# An antibody Fv against an Acinetobacter winged helix-turn-helix protein

The target is a winged helix-turn-helix domain-containing protein from Acinetobacter, possibly one domain of it: MNKENIHIFDRMMQALMIVRSNKMVITSDLVGAFGMSRRTAQRYMLQLEQLGYVRSLPSEFGYEKRYFLSEKSKQLFGGAA

The starting binder is an antibody Fv: VH: EVQLVESGGGLIQPGGSLRLSCVVSGFTPKFYQESWIRQAPGKGLEWVSVIFFLDLAYYADSVKGRFTISRDSSQNTLYLQMNSLRAEDTAVYYCARRDSPFNAWGQGTLVTVSS VL: DIQMTQSPSPLSASVGDRVTITCQASQDIDDDLNWYQQKPGKAPKLLIHDTDTLQAGVPSRFSGSGSGTDFTFTISSLQPEDIATYYCQQRYLDYRTFGGGTKVEIK

The site is mostly helical, with a short loop from Gly35 to Ser37. VH meets a largely nonpolar patch of Ile18 and Val31 to Phe34, while VL faces Ser37, Arg39, Arg43 and the stretch from Glu4 to Arg11.

Binder residues are marked VH or VL and numbered sequentially along each chain; unmarked residues are the target's. All structures and outcomes are computed, so experiments might show something different.

## Round 1: VL Asp32

With asparagine in place of VL Asp32, in CDR-L1, the modelled interface improves greatly, and the mutation is kept. The amide retains the hydrogen bonds to Ser37's side chain and backbone and adds one to Thr40. It can donate as well as accept, and may ease repulsion among the neighbouring aspartates. Arg39 also trades its bonds to VL Asp50 and VL Asp52 for a salt bridge with VL Asp30.

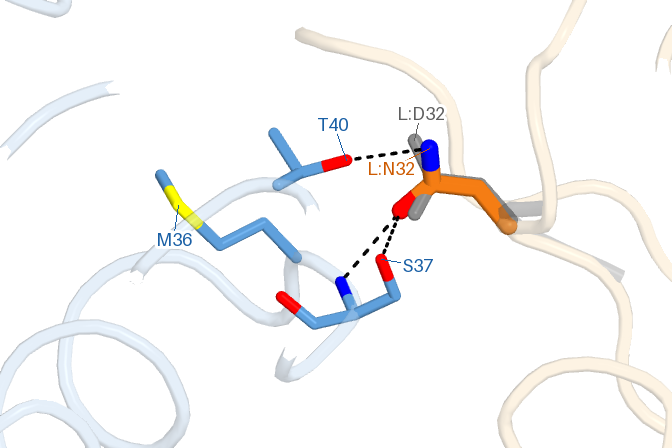
Asparagine in place of VL Asp32 by Met36, Ser37 and Thr40, with the old side chain gray, the new orange and target residues blue. Dashes in these pictures mark polar contacts in a single prediction; the text follows the consensus of the predictions, so the two can differ.

## Round 2: VL Asp31

Glutamine in place of VL Asp31 is expected to hurt, and is dropped. It still lies against Arg39 but loses the aspartate's salt bridge to it and the hydrogen bond to Ser37. A short, charged side chain seems better suited to reaching both.

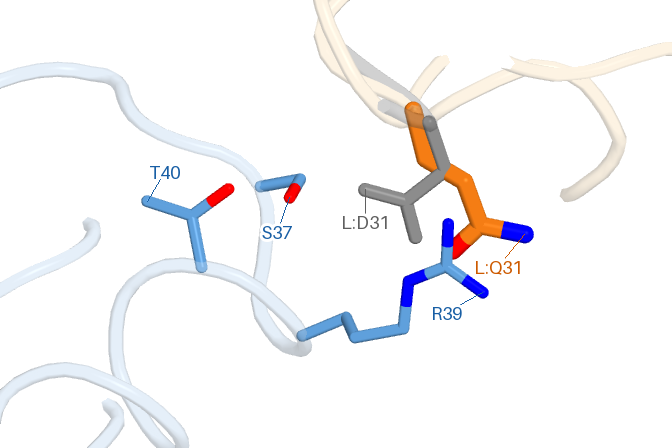
Glutamine in place of VL Asp31, with Ser37, Arg39 and Thr40.

## Round 3: VH Tyr32 and Leu56

Serine in place of VH Tyr32 and asparagine in place of VH Leu56 leave the modelled interface about as good, and are not kept. Position 32 bonds to Gly32 backbone to backbone, which serine manages here too. Position 56 exchanges packing against Gln14 for a hydrogen bond to it.

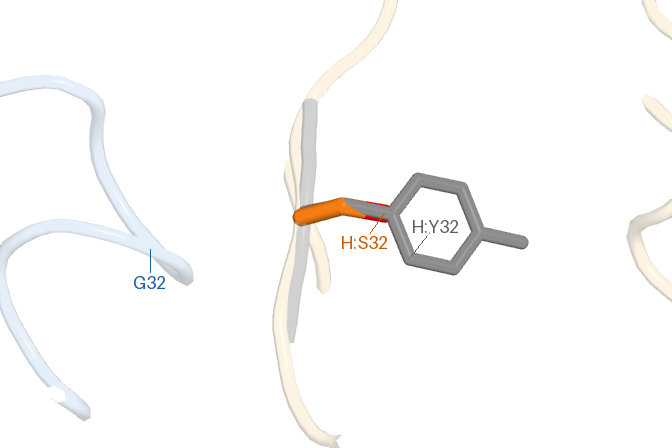
Serine in place of VH Tyr32, with Gly32.

## Round 4: VH Ser100

Threonine in place of VH Ser100, in CDR-H3, makes little predicted difference, so serine stays. Threonine still touches Val31 but gives up contact with Ser28 and a hydrogen bond to Arg38, suggesting that this bond contributes little.

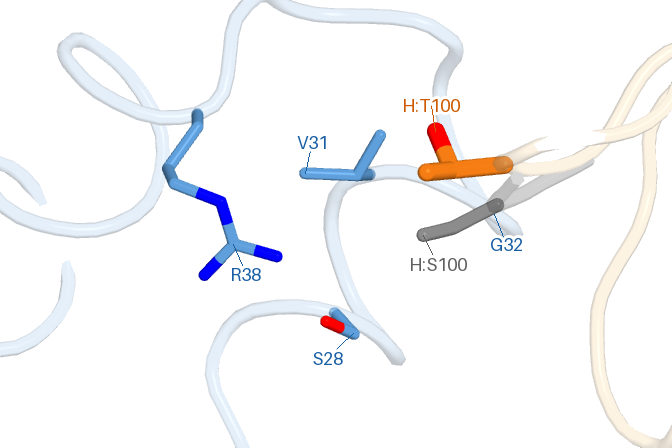
Threonine in place of VH Ser100, with Ser28, Val31, Gly32 and Arg38.

## Round 5: VH Phe31 and Tyr32

Tyrosine in place of VH Phe31, with serine in place of VH Tyr32, is expected to give a weaker binder; both are dropped. The new ring still rests on Ile18, Asp29, Gly32 and Ala33, and its hydroxyl can bond to Asn22. However, backbone hydrogen bonds disappear between position 32 and Gly32 and between VH Phe53 and Ala33, which may outweigh that gain.

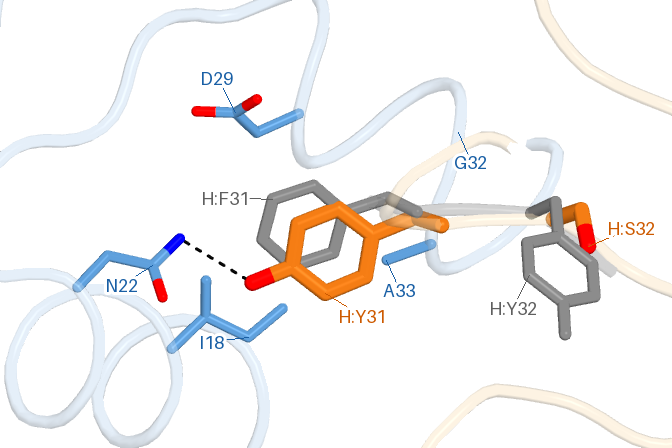
Tyrosine in place of VH Phe31 and serine in place of VH Tyr32, with Ile18, Asn22, Asp29, Gly32 and Ala33.

## Round 6: VH Gln33

The modelled interface deteriorates with arginine in place of VH Gln33, so glutamine remains. Both bond to the backbone of Val31 and Gly32 and lie against Phe34 and Gly35. Yet VH Tyr32 and VH Phe53 again lose their backbone bonds, perhaps because the longer side chain pushes these loops off the target.

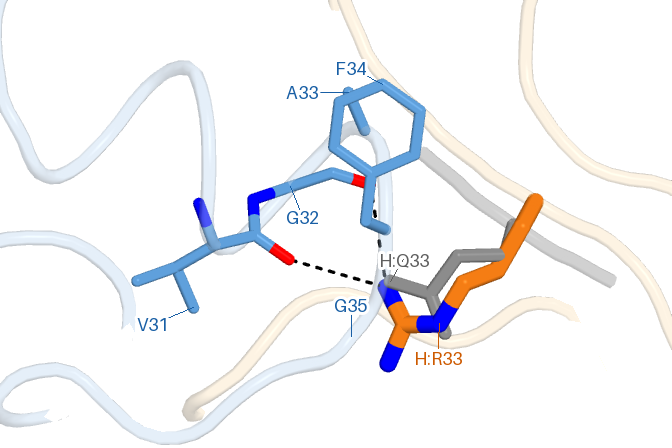
Arginine in place of VH Gln33, with Val31 through Gly35.

## Round 7: VH Tyr32, VL Asp30 and Asp94

Serine in place of VH Tyr32, asparagine in place of VL Asp30 and glutamine in place of VL Asp94 make the design less likely to bind, by the model. None is kept. VL position 30 loses its salt bridges to Arg39 and Arg43, while VL position 94 loses Arg11 but holds His7. The serine only grazes the target. Removing acids opposite arginines is a plausible cost, though no mutation is isolated.

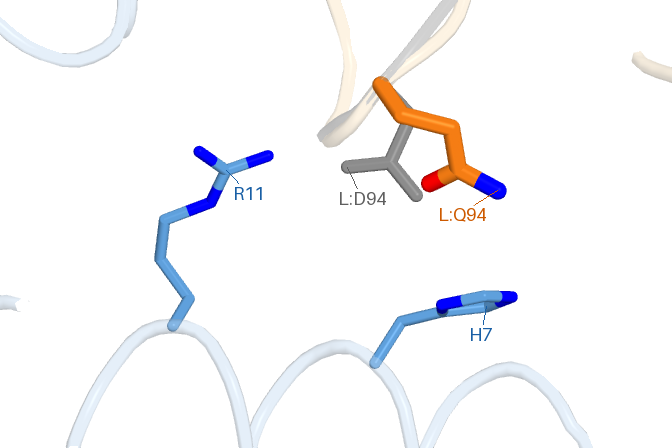
Glutamine in place of VL Asp94, with His7 and Arg11.

## Round 8: VH Phe53, VL Asp31 and Asp50

Leucine in place of VH Phe53, serine in place of VL Asp31 and leucine in place of VL Asp50 are expected to hurt badly, and are discarded. The model finds no reliable arrangement for the complex. The phenylalanine had covered Ile18 and Ala33, and the aspartates had gripped Ser37 to Arg39. Losing that polar grip may be responsible, but the effects cannot be separated.

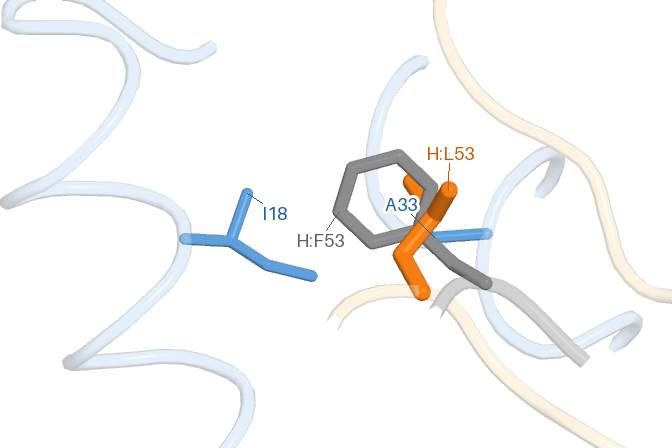
Leucine in place of VH Phe53, with Ile18 and Ala33.

## Round 9: VL Asn32

Phenylalanine in place of VL Asn32 makes binding far less likely, by the model, and asparagine stays. No convincing complex emerges. The ring cannot replace the amide's hydrogen bonds to Ser37 and Thr40, and is probably too bulky here.

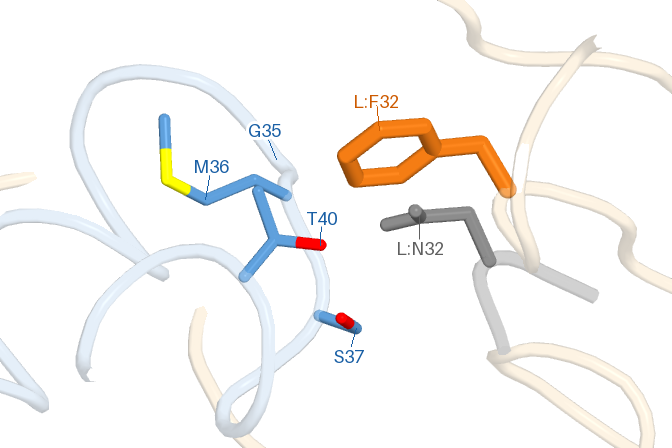
Phenylalanine in place of VL Asn32, with Gly35, Met36, Ser37 and Thr40.

## Round 10: VH Phe52 and Ser100

Leucine in place of VH Phe52 and alanine in place of VH Ser100 are expected to help, and both join the best design so far. Leucine keeps contact with Phe34 but leaves Arg11. Alanine stays against Val31, without serine's contacts to Ser28 and Arg38. Smaller nonpolar groups may fit more comfortably, but the contacts do not explain the gain or show which mutation provides it.

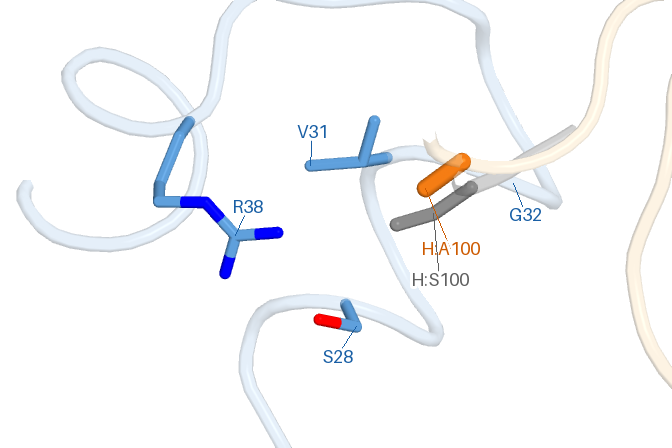
Alanine in place of VH Ser100, with Ser28, Val31, Gly32 and Arg38.

## Round 11: VL Asp94

Glutamine in place of VL Asp94, now alone, is predicted to be roughly neutral and is not adopted. The Arg11 salt bridge goes, while glutamine keeps the hydrogen bond to His7 and also leans against it. This charge appears dispensable, which points to the other mutations in round 7, especially the loss of VL Asp30.

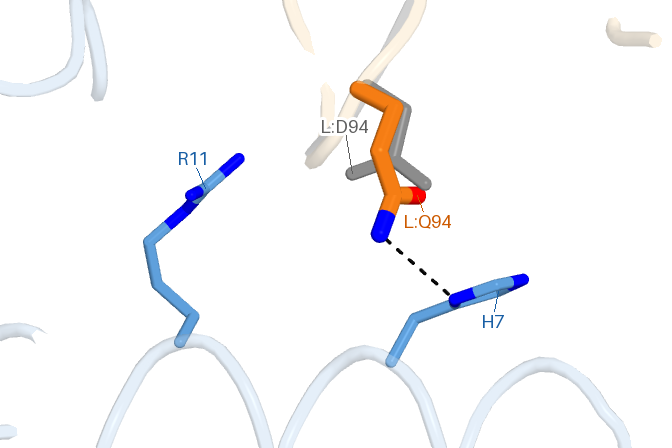
Glutamine in place of VL Asp94, with His7 and Arg11.

## Round 12: VL Tyr92 and Arg96

With phenylalanine in place of VL Tyr92 and tyrosine in place of VL Arg96, the modelled interface deteriorates sharply. Both are dropped. Phenylalanine still touches Glu4 but lacks the hydroxyl to bond with it, while the new tyrosine preserves a bond to Phe34's backbone. VL Arg91 also loses Gly35's backbone, and VL Asp30 loses Arg39, so either mutation may unsettle a wider polar network.

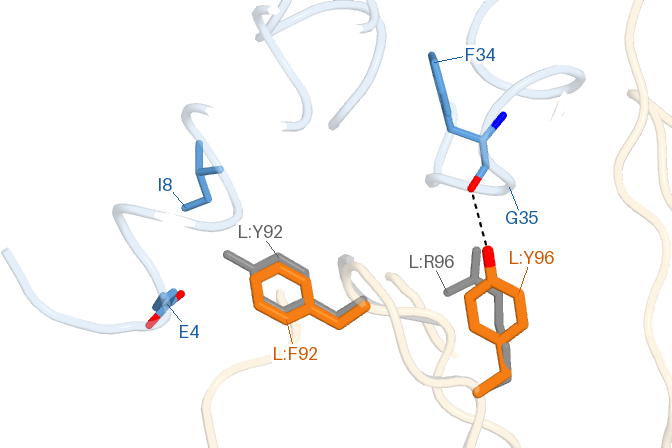
Phenylalanine in place of VL Tyr92 and tyrosine in place of VL Arg96, with Glu4, Ile8, Phe34 and Gly35.

## Round 13: VH Tyr32

Histidine in place of VH Tyr32 leaves predicted binding much the same, and tyrosine is retained. The backbone bond to Gly32 persists, again suggesting that main-chain placement matters more here than side-chain identity.

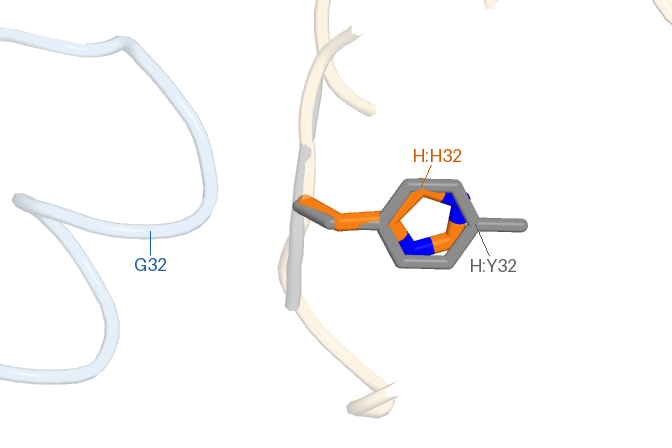
Histidine in place of VH Tyr32, with Gly32.

## Round 14: VH Phe53, Arg98 and Pro101

Glutamine in place of VH Phe53, with lysines in place of VH Arg98 and VH Pro101, is expected to give a stronger binder. All are carried forward. Glutamine preserves the packing on Ile18 and Ala33 and the backbone bond to Ala33, so a ring seems unnecessary. Neighbouring VH Leu54 now reaches Phe34. Position 98 only brushes the target and position 101 makes no lasting contact, before or after. The benefit may be indirect and cannot be assigned to one mutation.

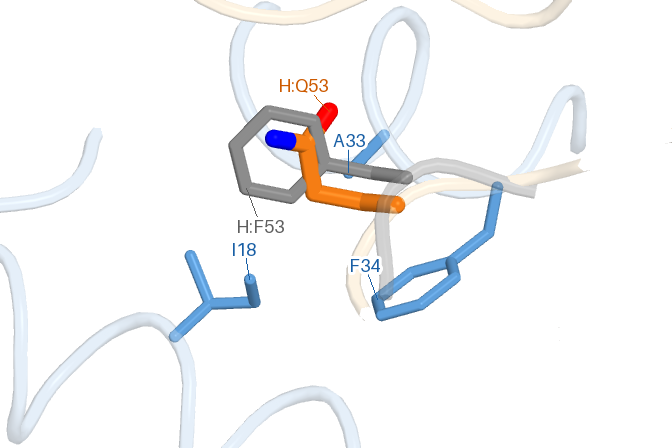
Glutamine in place of VH Phe53, with Ile18, Ala33 and Phe34.

## Round 15: VH Leu56 and Ala57

The modelled interface holds about level with isoleucine in place of VH Leu56 and threonine in place of VH Ala57. Neither is kept. Isoleucine retains Gln14 but loses Phe34, and position 57 has no stable contact either way. This edge of CDR-H2 appears tolerant.

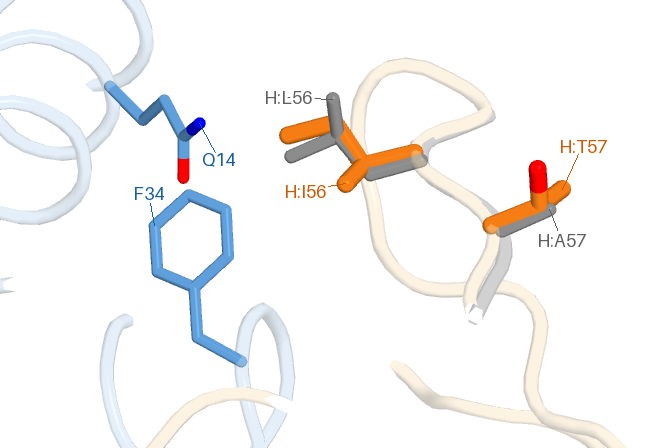
Isoleucine in place of VH Leu56 and threonine in place of VH Ala57, with Gln14 and Phe34.

## Round 16: VH Pro29

Glycine in place of VH Pro29 is expected neither to help nor to hurt appreciably, and proline stays. Neither residue engages the target consistently, and any added flexibility in CDR-H1 seems to matter little.

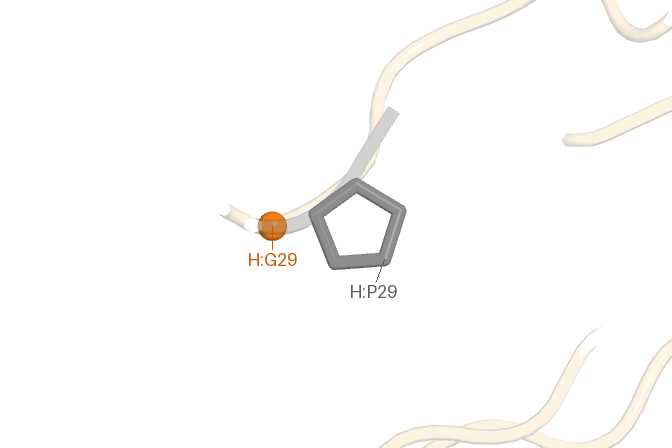
Glycine in place of VH Pro29, with no target residue near enough to draw.

## Round 17: VL Asn32, Tyr92 and Leu93

Histidine in place of VL Asn32, glutamate in place of VL Tyr92 and serine in place of VL Leu93 are expected to give a much weaker binder, and are discarded. Histidine bonds to Thr40 and Ser37's backbone but loses Ser37's side-chain bond. Glutamate leaves Glu4, perhaps repelled by it, and makes a backbone bond to Arg11. Serine loses leucine's packing on His7 and Ile8 and its backbone bond to Arg11. Any of these changes could contribute.

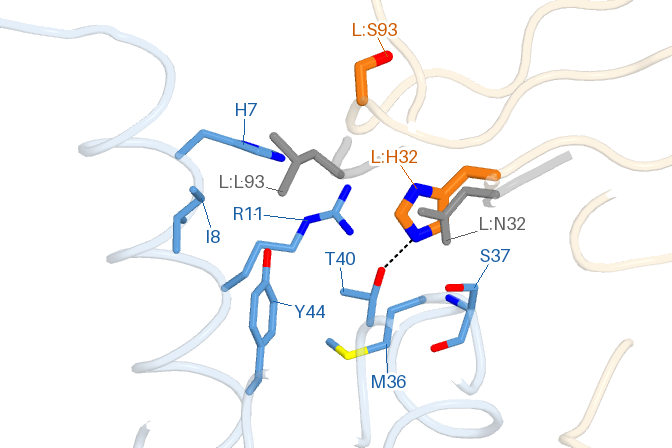
Histidine in place of VL Asn32 and serine in place of VL Leu93, with His7, Ile8, Arg11, Ser37 and Thr40.

## The resulting design

The best design overall comes from round 14 and carries VL Asn32 with VH Leu52, Gln53, Lys98, Ala100 and Lys101. Its interface is confidently modelled, and it is far more likely to bind than the start, by the model.

Its sequence is: VH: EVQLVESGGGLIQPGGSLRLSCVVSGFTPKFYQESWIRQAPGKGLEWVSVILQLDLAYYADSVKGRFTISRDSSQNTLYLQMNSLRAEDTAVYYCARKDAKFNAWGQGTLVTVSS VL: DIQMTQSPSPLSASVGDRVTITCQASQDIDDNLNWYQQKPGKAPKLLIHDTDTLQAGVPSRFSGSGSGTDFTFTISSLQPEDIATYYCQQRYLDYRTFGGGTKVEIK

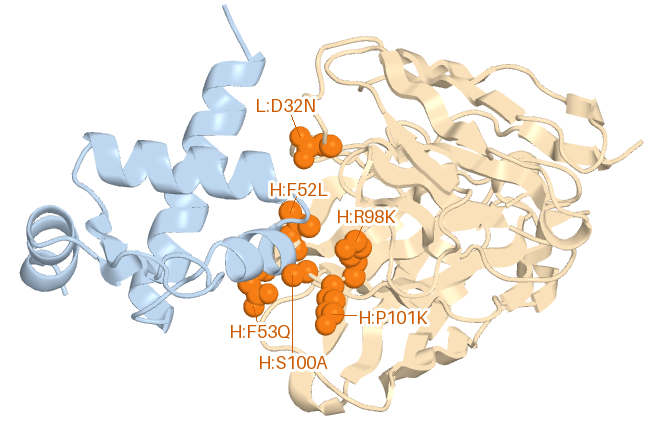
The whole final complex, with the target pale blue, the binder pale orange and side chains that differ from the start as orange spheres.

## What this target wants

The predictions most clearly favor a small, neutral amide at VL 32, bonding to Ser37 and Thr40. Around it they favor aspartates: VL 31 for Ser37 and Arg39 and, on evidence from combined mutations, VL 30 for Arg39 and Arg43 and VL 50 for Arg38's backbone. In CDR-L3, the favored set is VL Tyr92 at Glu4, VL Leu93 against His7 and Ile8, and VL Arg91 and Arg96 on the backbone of Gly35 and Phe34.

In VH, they favor Phe31 and the CDR-H2 leucines over the patch around Ile18 and Phe34, a small residue at 100 against Val31, and main-chain bonding from positions 32 and 53, with glutamine at 33 holding the target's backbone. VH 29, 32, 56 and 57 and VL 94 appear to allow some variation.

The predictions weigh against rings at VL 32, arginine at VH 33, stripping acids from CDR-L1 positions 30 and 31, and combinations that break the Glu4 hydrogen bond or the backbone bonds to Gly32 and Ala33.